Q: What is the target, and where is its site?

A: It is a bacterial DUF411 domain-containing protein. The site is mostly loops, rich in cysteine and methionine. All structures and binding changes here are computed by a model, not measured.

Q: The target sequence is: MKPISRRQFAIGAALLPLVSGTGLAQTALPKMTVSKDPSCGCCGAWVTYLQDDGFVVETIEAVDMERVKAALGVPQPLWSCHTAEIGGYVIEGHVPAPIIRRLLRERPAFTGLAVAGMPMSAPGMDVPGARDTYEVAAFKGATQQPYARFQGRREIAG

The starting minibinder, of 88 residues, is: DDDFFDRWNRGAREYMYRLFDAMFPREFRYFYRRYGGSRNFFRDFYRYLSRRDRRELRRYMRRRGGEIAWRFRHDYGVRFDPRWFLRN

Computed backbone of the complex, before any changes:
């Protein structure tokens, strides 16, 4: 299977830091593209959360989300209801904005970040009263490792 | 409709226990201690909730039910139609 879209993201990611670095407003974020199943209402709240945080988000409806995830190299154990691309990175599931911003700033040599299992406190799930903690995993190929931990929208030590 | 809750297997039931414990902790703890594990637990708990609590649950399901449906299908192999809460 061909890795179809990663090269497209790499081209787009190279452009952004050039203009915004000198003494005015913050550097503009790259546009995020979110792929979702059209028959499911999933990810809408996560997209709104990111827009409120200042991201520019375009949603694309995909008939076969499993094909999208496979093409973008998301390992099956990390799969969630939506898959996003931003700045040459893949973002799988309900990933909090602060860690996406850190990823884009530091640009580590990973394919992307994921939050597996749709934790009840994660942004976009927002189960009232939920206090569970969850891991943000970094992945590259089939390899994954802990990248950050969160409770709700707040990063926590550990 | 009457069997909406009956289709949930162990994983789906445990997920929903946690969800209701988070959303309605006082009501859930009281009801679970008395009726936890019963075949009709979820149907009876839904009827036990106040009108206000059911309205809150419907609002949540309208907005986030799709994510739950995806997890039910993917992780538990169970269909979950969140619109059930809008009709009932």
């Amino acid at each position: 299977m061909k890795p179809i879209s990663r090269r497209q993201f790499a081209i787009g990611a190279a452009l952004l830091p050039l203009v915004s670095g000198t003494g005015l407003a913050q550097t503009a974020l790259p546009k995020m593209t979110v792929s979702k199943d059209p028959s499911c209402g999933c990810c809408g709240a996560w997209v709104t959360y990111l827009q409120d945080d200042g991201f520019v988000v375009e949603t694309i409806e995909a008939v076969d989300m499993e094909r999208v995830k496979a093409a973008l190299g998301v390992p099956q154990p990390l799969w969630s209801c939506h898959t996003a691309e931003i700045g040459g990175y893949v973002i799988e599931g309900h990933v909090p904005a602060p860690i996406i911003r850190r990823l884009l700033r530091e640009r580590p040599a990973f394919t992307g970040l994921a939050v597996a299992g749709m934790p009840m406190s994660a942004p976009g799930m927002d189960v009232p009263g939920a206090r569970d903690t969850y891991e943000v995993a970094a992945f590259k190929g089939a390899t994954q490792q802990p990248y950050a931990r969160f409770q709700g929208r707040r990063e926590i030590a550990g | 409709d009457d069997d909406f809750f009956d289709r949930w297997n162990r994983g789906a039931r445990e997920y929903m226990y946690r969800l209701f414990d988070a959303m309605f902790p006082r009501e859930f703890r009281y009801f679970y201690r008395r009726y936890g594990g019963s075949r009709n637990f979820f149907r009876d708990f839904y009827r036990y909730l106040s009108r206000r609590d059911r309205r809150e649950l419907r609002r949540y399901m309208r907005r986030r039910g799709g994510e739950i449906a995806w997890r039910f299908r993917h992780d538990y192999g169970v269909r979950f139609d969140p619109r059930w809460f809008l009709r009932n």

What do R63L and E67S do in binder helix 5?

A: Arg63 has no lasting contact, while Glu67 touches target Cys42, His94, Met118 and Met125 and hydrogen-bonds to the Cys43 backbone. Predicted affinity is about unchanged, so the starting design stays. Ser67 keeps target Cys42 and Met125, and Leu63 grazes Gly41 and Cys42, suggesting that the glutamate's hydrogen bond is dispensable.

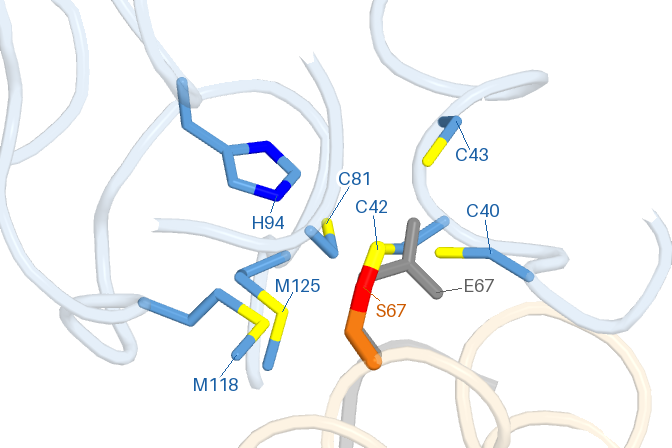
E67S near target Cys42 and Met125, with the old side chain gray, the new one orange and target residues blue. Each close-up shows one of several predicted models, with close polar atoms joined by dashes; the description keeps to bonds found in a majority of the models.

Q: And L19F with D21E, in helix 2?

A: Leu19 rests against target Met120 and Val127; Asp21 has no stable partner. This variant is a better predicted binder and becomes the best design so far. Phe19 meets the same residues and Glu21 stays free, so the larger ring may cover this nonpolar patch better, though neither mutation is tested alone.

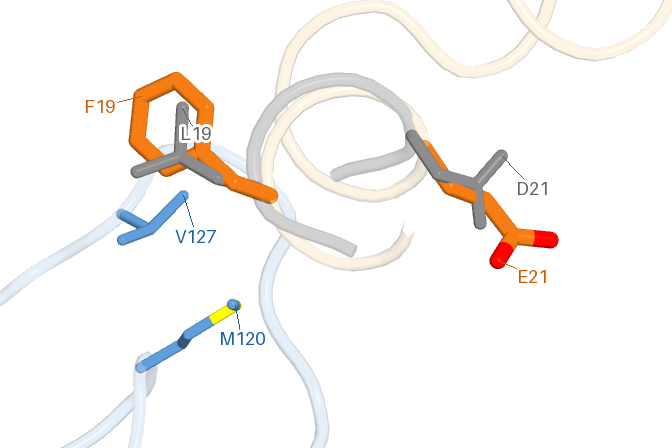
L19F and D21E, with target Met120 and Val127.

Q: What about A22L with Y60M?

A: Ala22 touches target Ala130. Tyr60, in helix 5, lies against target Val127 and Pro128 and hydrogen-bonds to the Met125 backbone. Predicted affinity falls sharply, and the pair is dropped. The binder cannot be placed reliably; leucine may crowd its spot, or methionine may poorly replace the tyrosine's ring and hydroxyl.

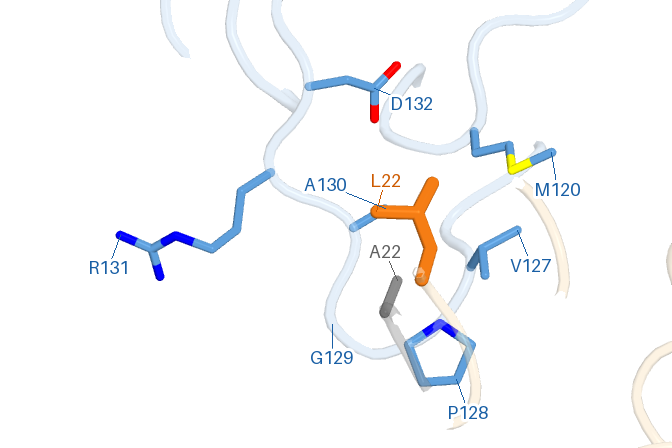
A22L near target Met120 and Ala130.

Q: How do M23F and R71Y fare?

A: Met23 touches target Pro128, and Arg71 hydrogen-bonds to the backbone of target Gly117. The variant comes out ahead in the prediction, and both mutations carry forward. Those contacts persist, Tyr71 also reaches target Met118, and binder Tyr15 gains a hydrogen bond to that methionine's backbone. An aromatic ring plausibly suits the methionine surface.

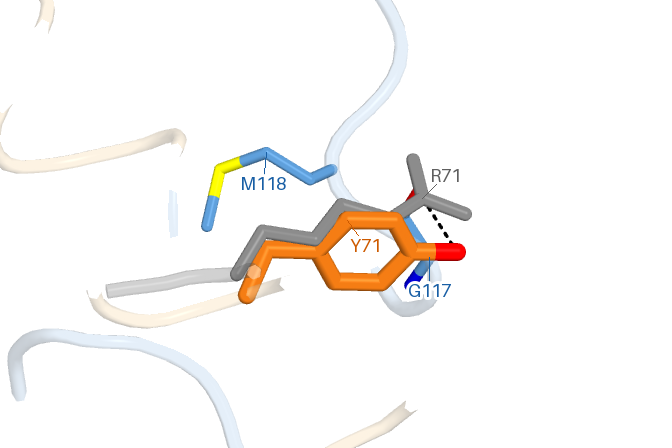
R71Y beside target Gly117 and Met118.

Q: What happens with Y15D and F19H?

A: Both old rings touch target Met120, with Tyr15 also bonding to Met118 and Phe19 reaching Val127. Predicted binding is much weaker than for the best design so far. No dependable arrangement emerges, but charged or polar side chains probably suit this greasy patch badly.

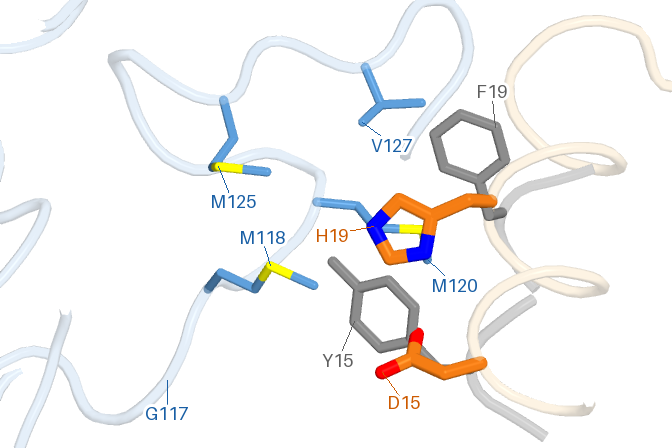
Y15D and F19H near target Met118, Met120 and Val127.

Q: What if F23M restores the methionine, alongside D44E?

A: Phe23 touches target Pro128; Asp44, in helix 4, has no regular contact. The pair is predicted to be tolerated, without gain, so it is not kept. Met23 retains target Pro128 and adds a backbone-to-backbone hydrogen bond with it. This suggests that R71Y supplies most of the earlier improvement.

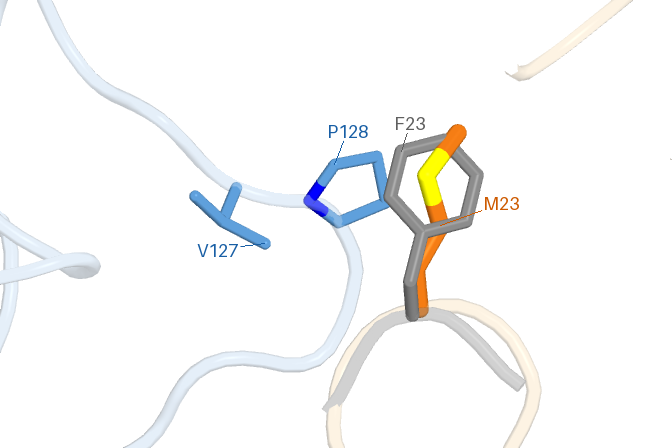
F23M beside target Val127 and Pro128.

Q: And Y71W with H74Y?

A: Tyr71 touches target Gly117 and Met118, while His74 has no lasting partner. This is a poorer predicted binder and is set aside. Trp71 keeps both neighbors and Tyr74 reaches target Trp79, but the hydrogen bonds from binder positions 71 and 15 disappear, which may outweigh the added contact.

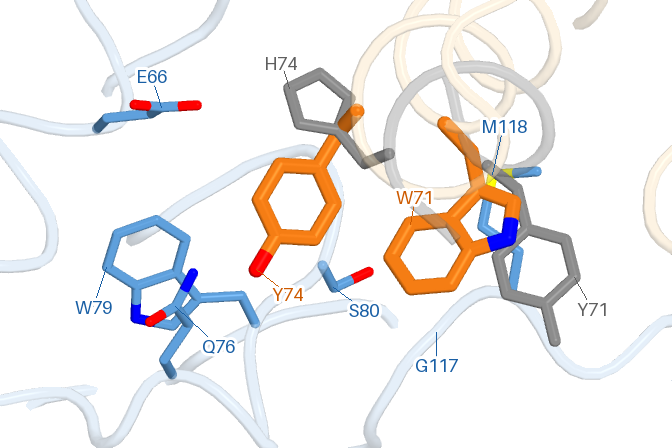
Y71W and H74Y with target Trp79, Gly117 and Met118.

Q: What do Y60P and W70S do?

A: Tyr60 engages target Met125, Val127 and Pro128, and Trp70 covers target Cys40, Ser80 and Cys81. The variant comes out far behind in the prediction, with no trustworthy placement. Both rings are lost, and proline may also distort helix 5.

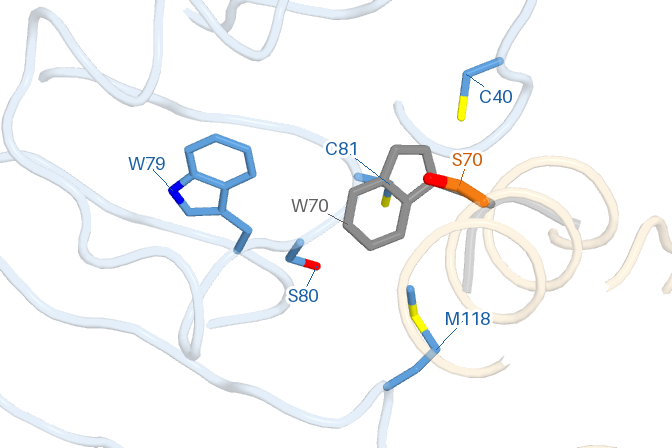
W70S laid onto the earlier design's pose, near target Cys40, Ser80 and Cys81.

Q: How about R18E, F19K and A22P together?

A: Arg18 and Phe19 share target Met120, Phe19 also meets Val127, and Ala22 touches target Ala130. These mutations are predicted to be severely damaging. The new contacts are uncertain; charge on the nonpolar patch and a proline within helix 2 are both plausible causes.

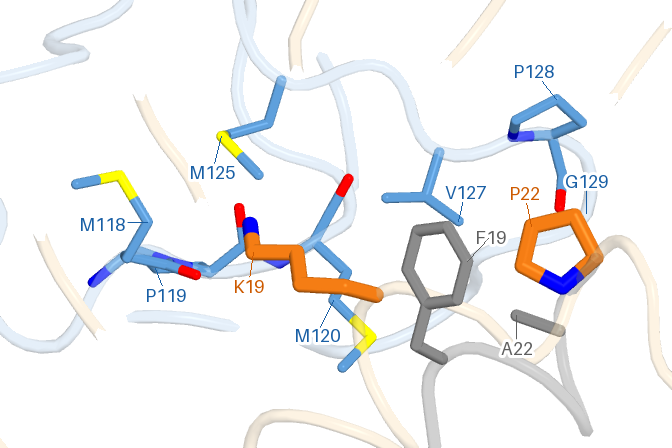
A22P and F19K laid onto the earlier design's pose, near target Met120 and Val127.

Q: And R18W with E67K?

A: Arg18 touches target Met120, and Glu67 now sits against target Cys42 and Met125. Predicted affinity falls steeply. The binder shifts: Trp18 keeps Met120, but Lys67 moves to target Cys40 and His94 and hydrogen-bonds to His82. A long, positive side chain may not fit the original spot.

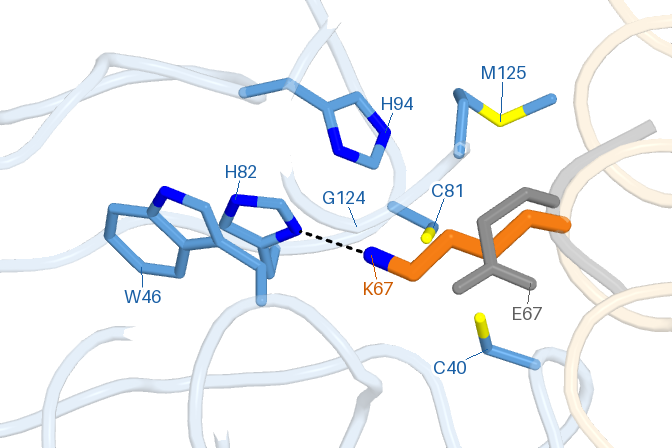
E67K among target Cys40, His82 and His94.

Q: What follows from R64L and W70L?

A: Arg64 forms a salt bridge with target Asp126, touches Ala45 and hydrogen-bonds to the Gly124 and Met125 backbones. Trp70 covers target Cys40, Ser80 and Cys81. Predicted binding is weaker. Leu64 only brushes the target and Leu70 keeps just Cys40, so lost polar bonds and reduced coverage probably both matter.

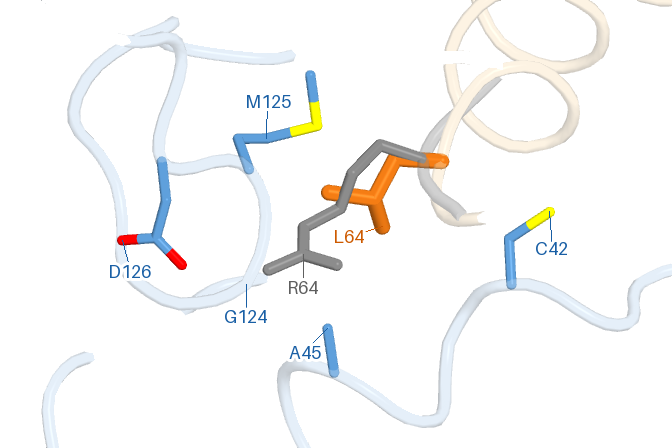
R64L near target Gly124, Met125 and Asp126.

Q: What about Y60Q with Y71F?

A: Both tyrosines hydrogen-bond to the target backbone, Tyr60 at Met125 and Tyr71 at Gly117. This variant is a far poorer predicted binder, without a credible bound position. Glutamine lacks the ring and phenylalanine the hydroxyl, and either loss could be responsible.

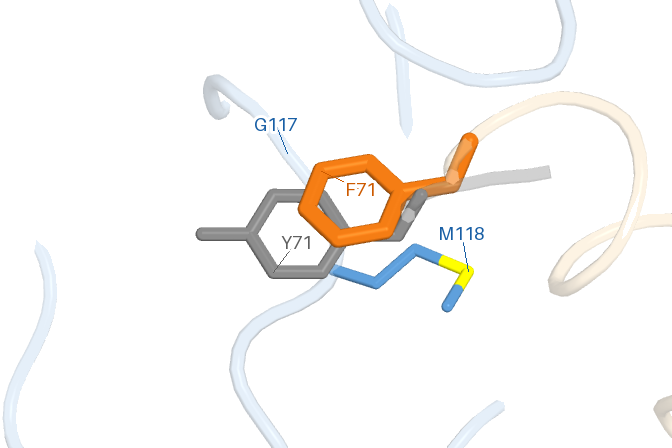
Y71F beside target Gly117 and Met118.

Q: And R18I with F19R?

A: Arg18 and Phe19 lie against target Met120, with Phe19 also on Val127. Predicted binding is far weaker, so the best design so far stands. No reliable contacts emerge, but as with histidine and lysine, a polar residue at binder position 19 is the likely problem.

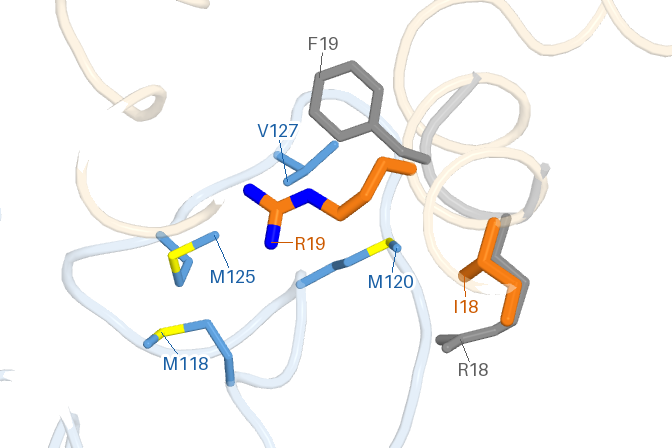
R18I and F19R laid onto the earlier design's pose, near target Met120 and Val127.

Q: How do Y15F, R63L and E67P fare?

A: Tyr15 touches target Met120 and bonds to Met118, Arg63 is unengaged, and Glu67 meets target Cys42 and Met125. The combination is predicted to be advantageous and becomes the best design so far. Phe15 keeps Met120 without the hydrogen bond, Leu63 grazes target Ala45, and Pro67 adds target Cys81 and His94. Proline often strains helices, but its compact ring may fit this sulfur-rich spot. No single mutation can take the credit.

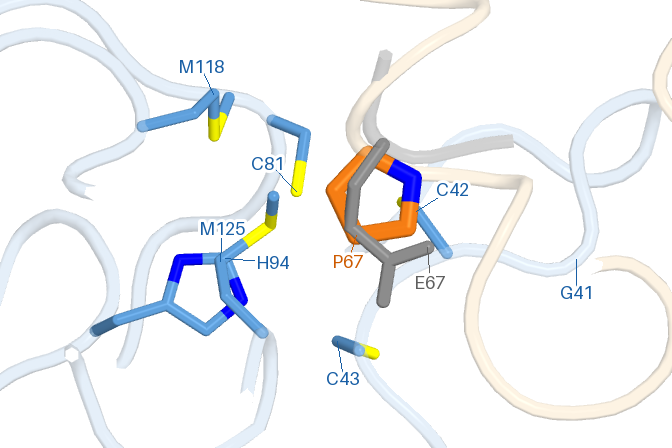
E67P among target Cys42, Cys81, His94 and Met125.

Q: What about A22Q, G66N and P67E?

A: Ala22 touches target Ala130, Gly66 skims target Cys40 through Cys42, and Pro67 holds the contacts just described. The variant comes out far behind in the prediction and is discarded. Gln22 gains target Met120 and a hydrogen bond to the Arg131 backbone, but Asn66 loses contact and Glu67 touches its neighbors only lightly. Helix 5 probably seats less closely.

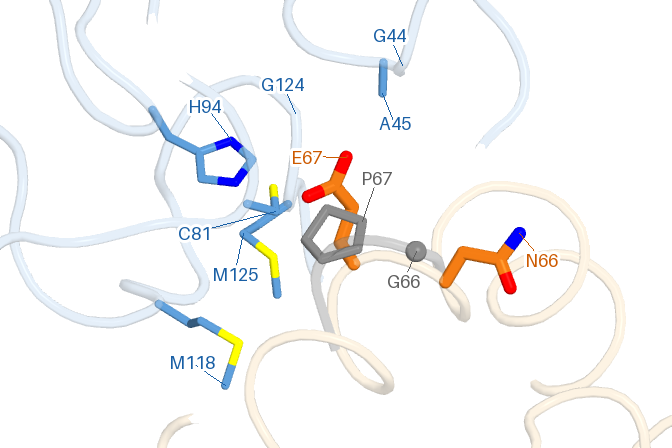
P67E and G66N near target Cys81, His94 and Met125.

Q: And R18K with Y60W?

A: Arg18 touches target Met120, while Tyr60 bonds to target Met125 and lies along it, Val127 and Pro128. Predicted affinity holds about level, and neither mutation is kept. Lys18 only skims Met120. Trp60 loses target Pro128 but hydrogen-bonds to the Met125 and Asp126 backbones, so another aromatic hydrogen-bond donor apparently serves here.

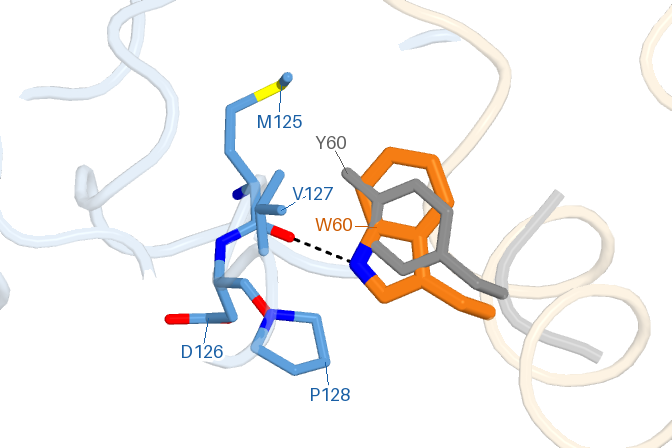
Y60W beside target Met125, Asp126, Val127 and Pro128.

Q: Which design is best overall?

A: The one carrying Y15F, L19F, D21E, M23F, R63L, E67P and R71Y. It is a far better predicted binder than the start, with a confidently modelled interface.

Its sequence is: DDDFFDRWNRGAREFMYRFFEAFFPREFRYFYRRYGGSRNFFRDFYRYLSRRDRRELRRYMRLRGGPIAWYFRHDYGVRFDPRWFLRN

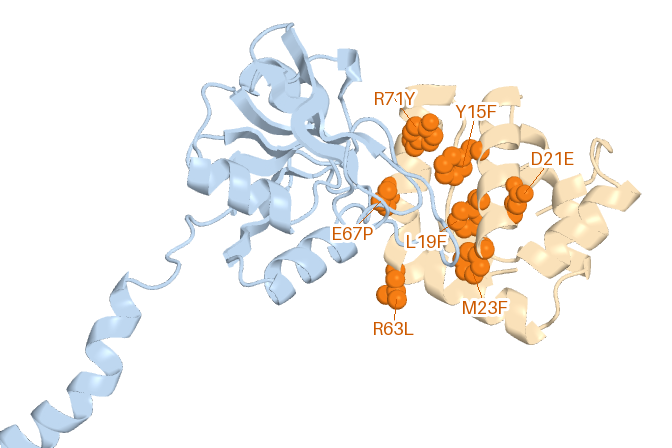
The final complex, with the target pale blue, the binder pale orange and side chains that differ from the start as orange spheres.

Q: What does this target want from a binder?

A: On binder helix 2, the predictions favor a nonpolar face: Phe15 and Phe19 over the target's Met120 and Val127 patch, small Ala22 beside target Ala130, and phenylalanine or methionine at 23 against target Pro128.

On helix 5, they favor an aromatic hydrogen-bond donor at 60, Arg64 paired with target Asp126, and compact Gly66 and Pro67 near the target's cysteines. Large rings complete that face, with Trp70 on target Ser80 and Cys81, and Tyr71 on target Gly117 and Met118.

They disfavor polar or charged residues at binder position 19, aspartate at 15, lysine at 67, proline at 22 or 60, and losing the rings at 60 or 70. Because the mutations come in groups, each of these preferences remains an inference.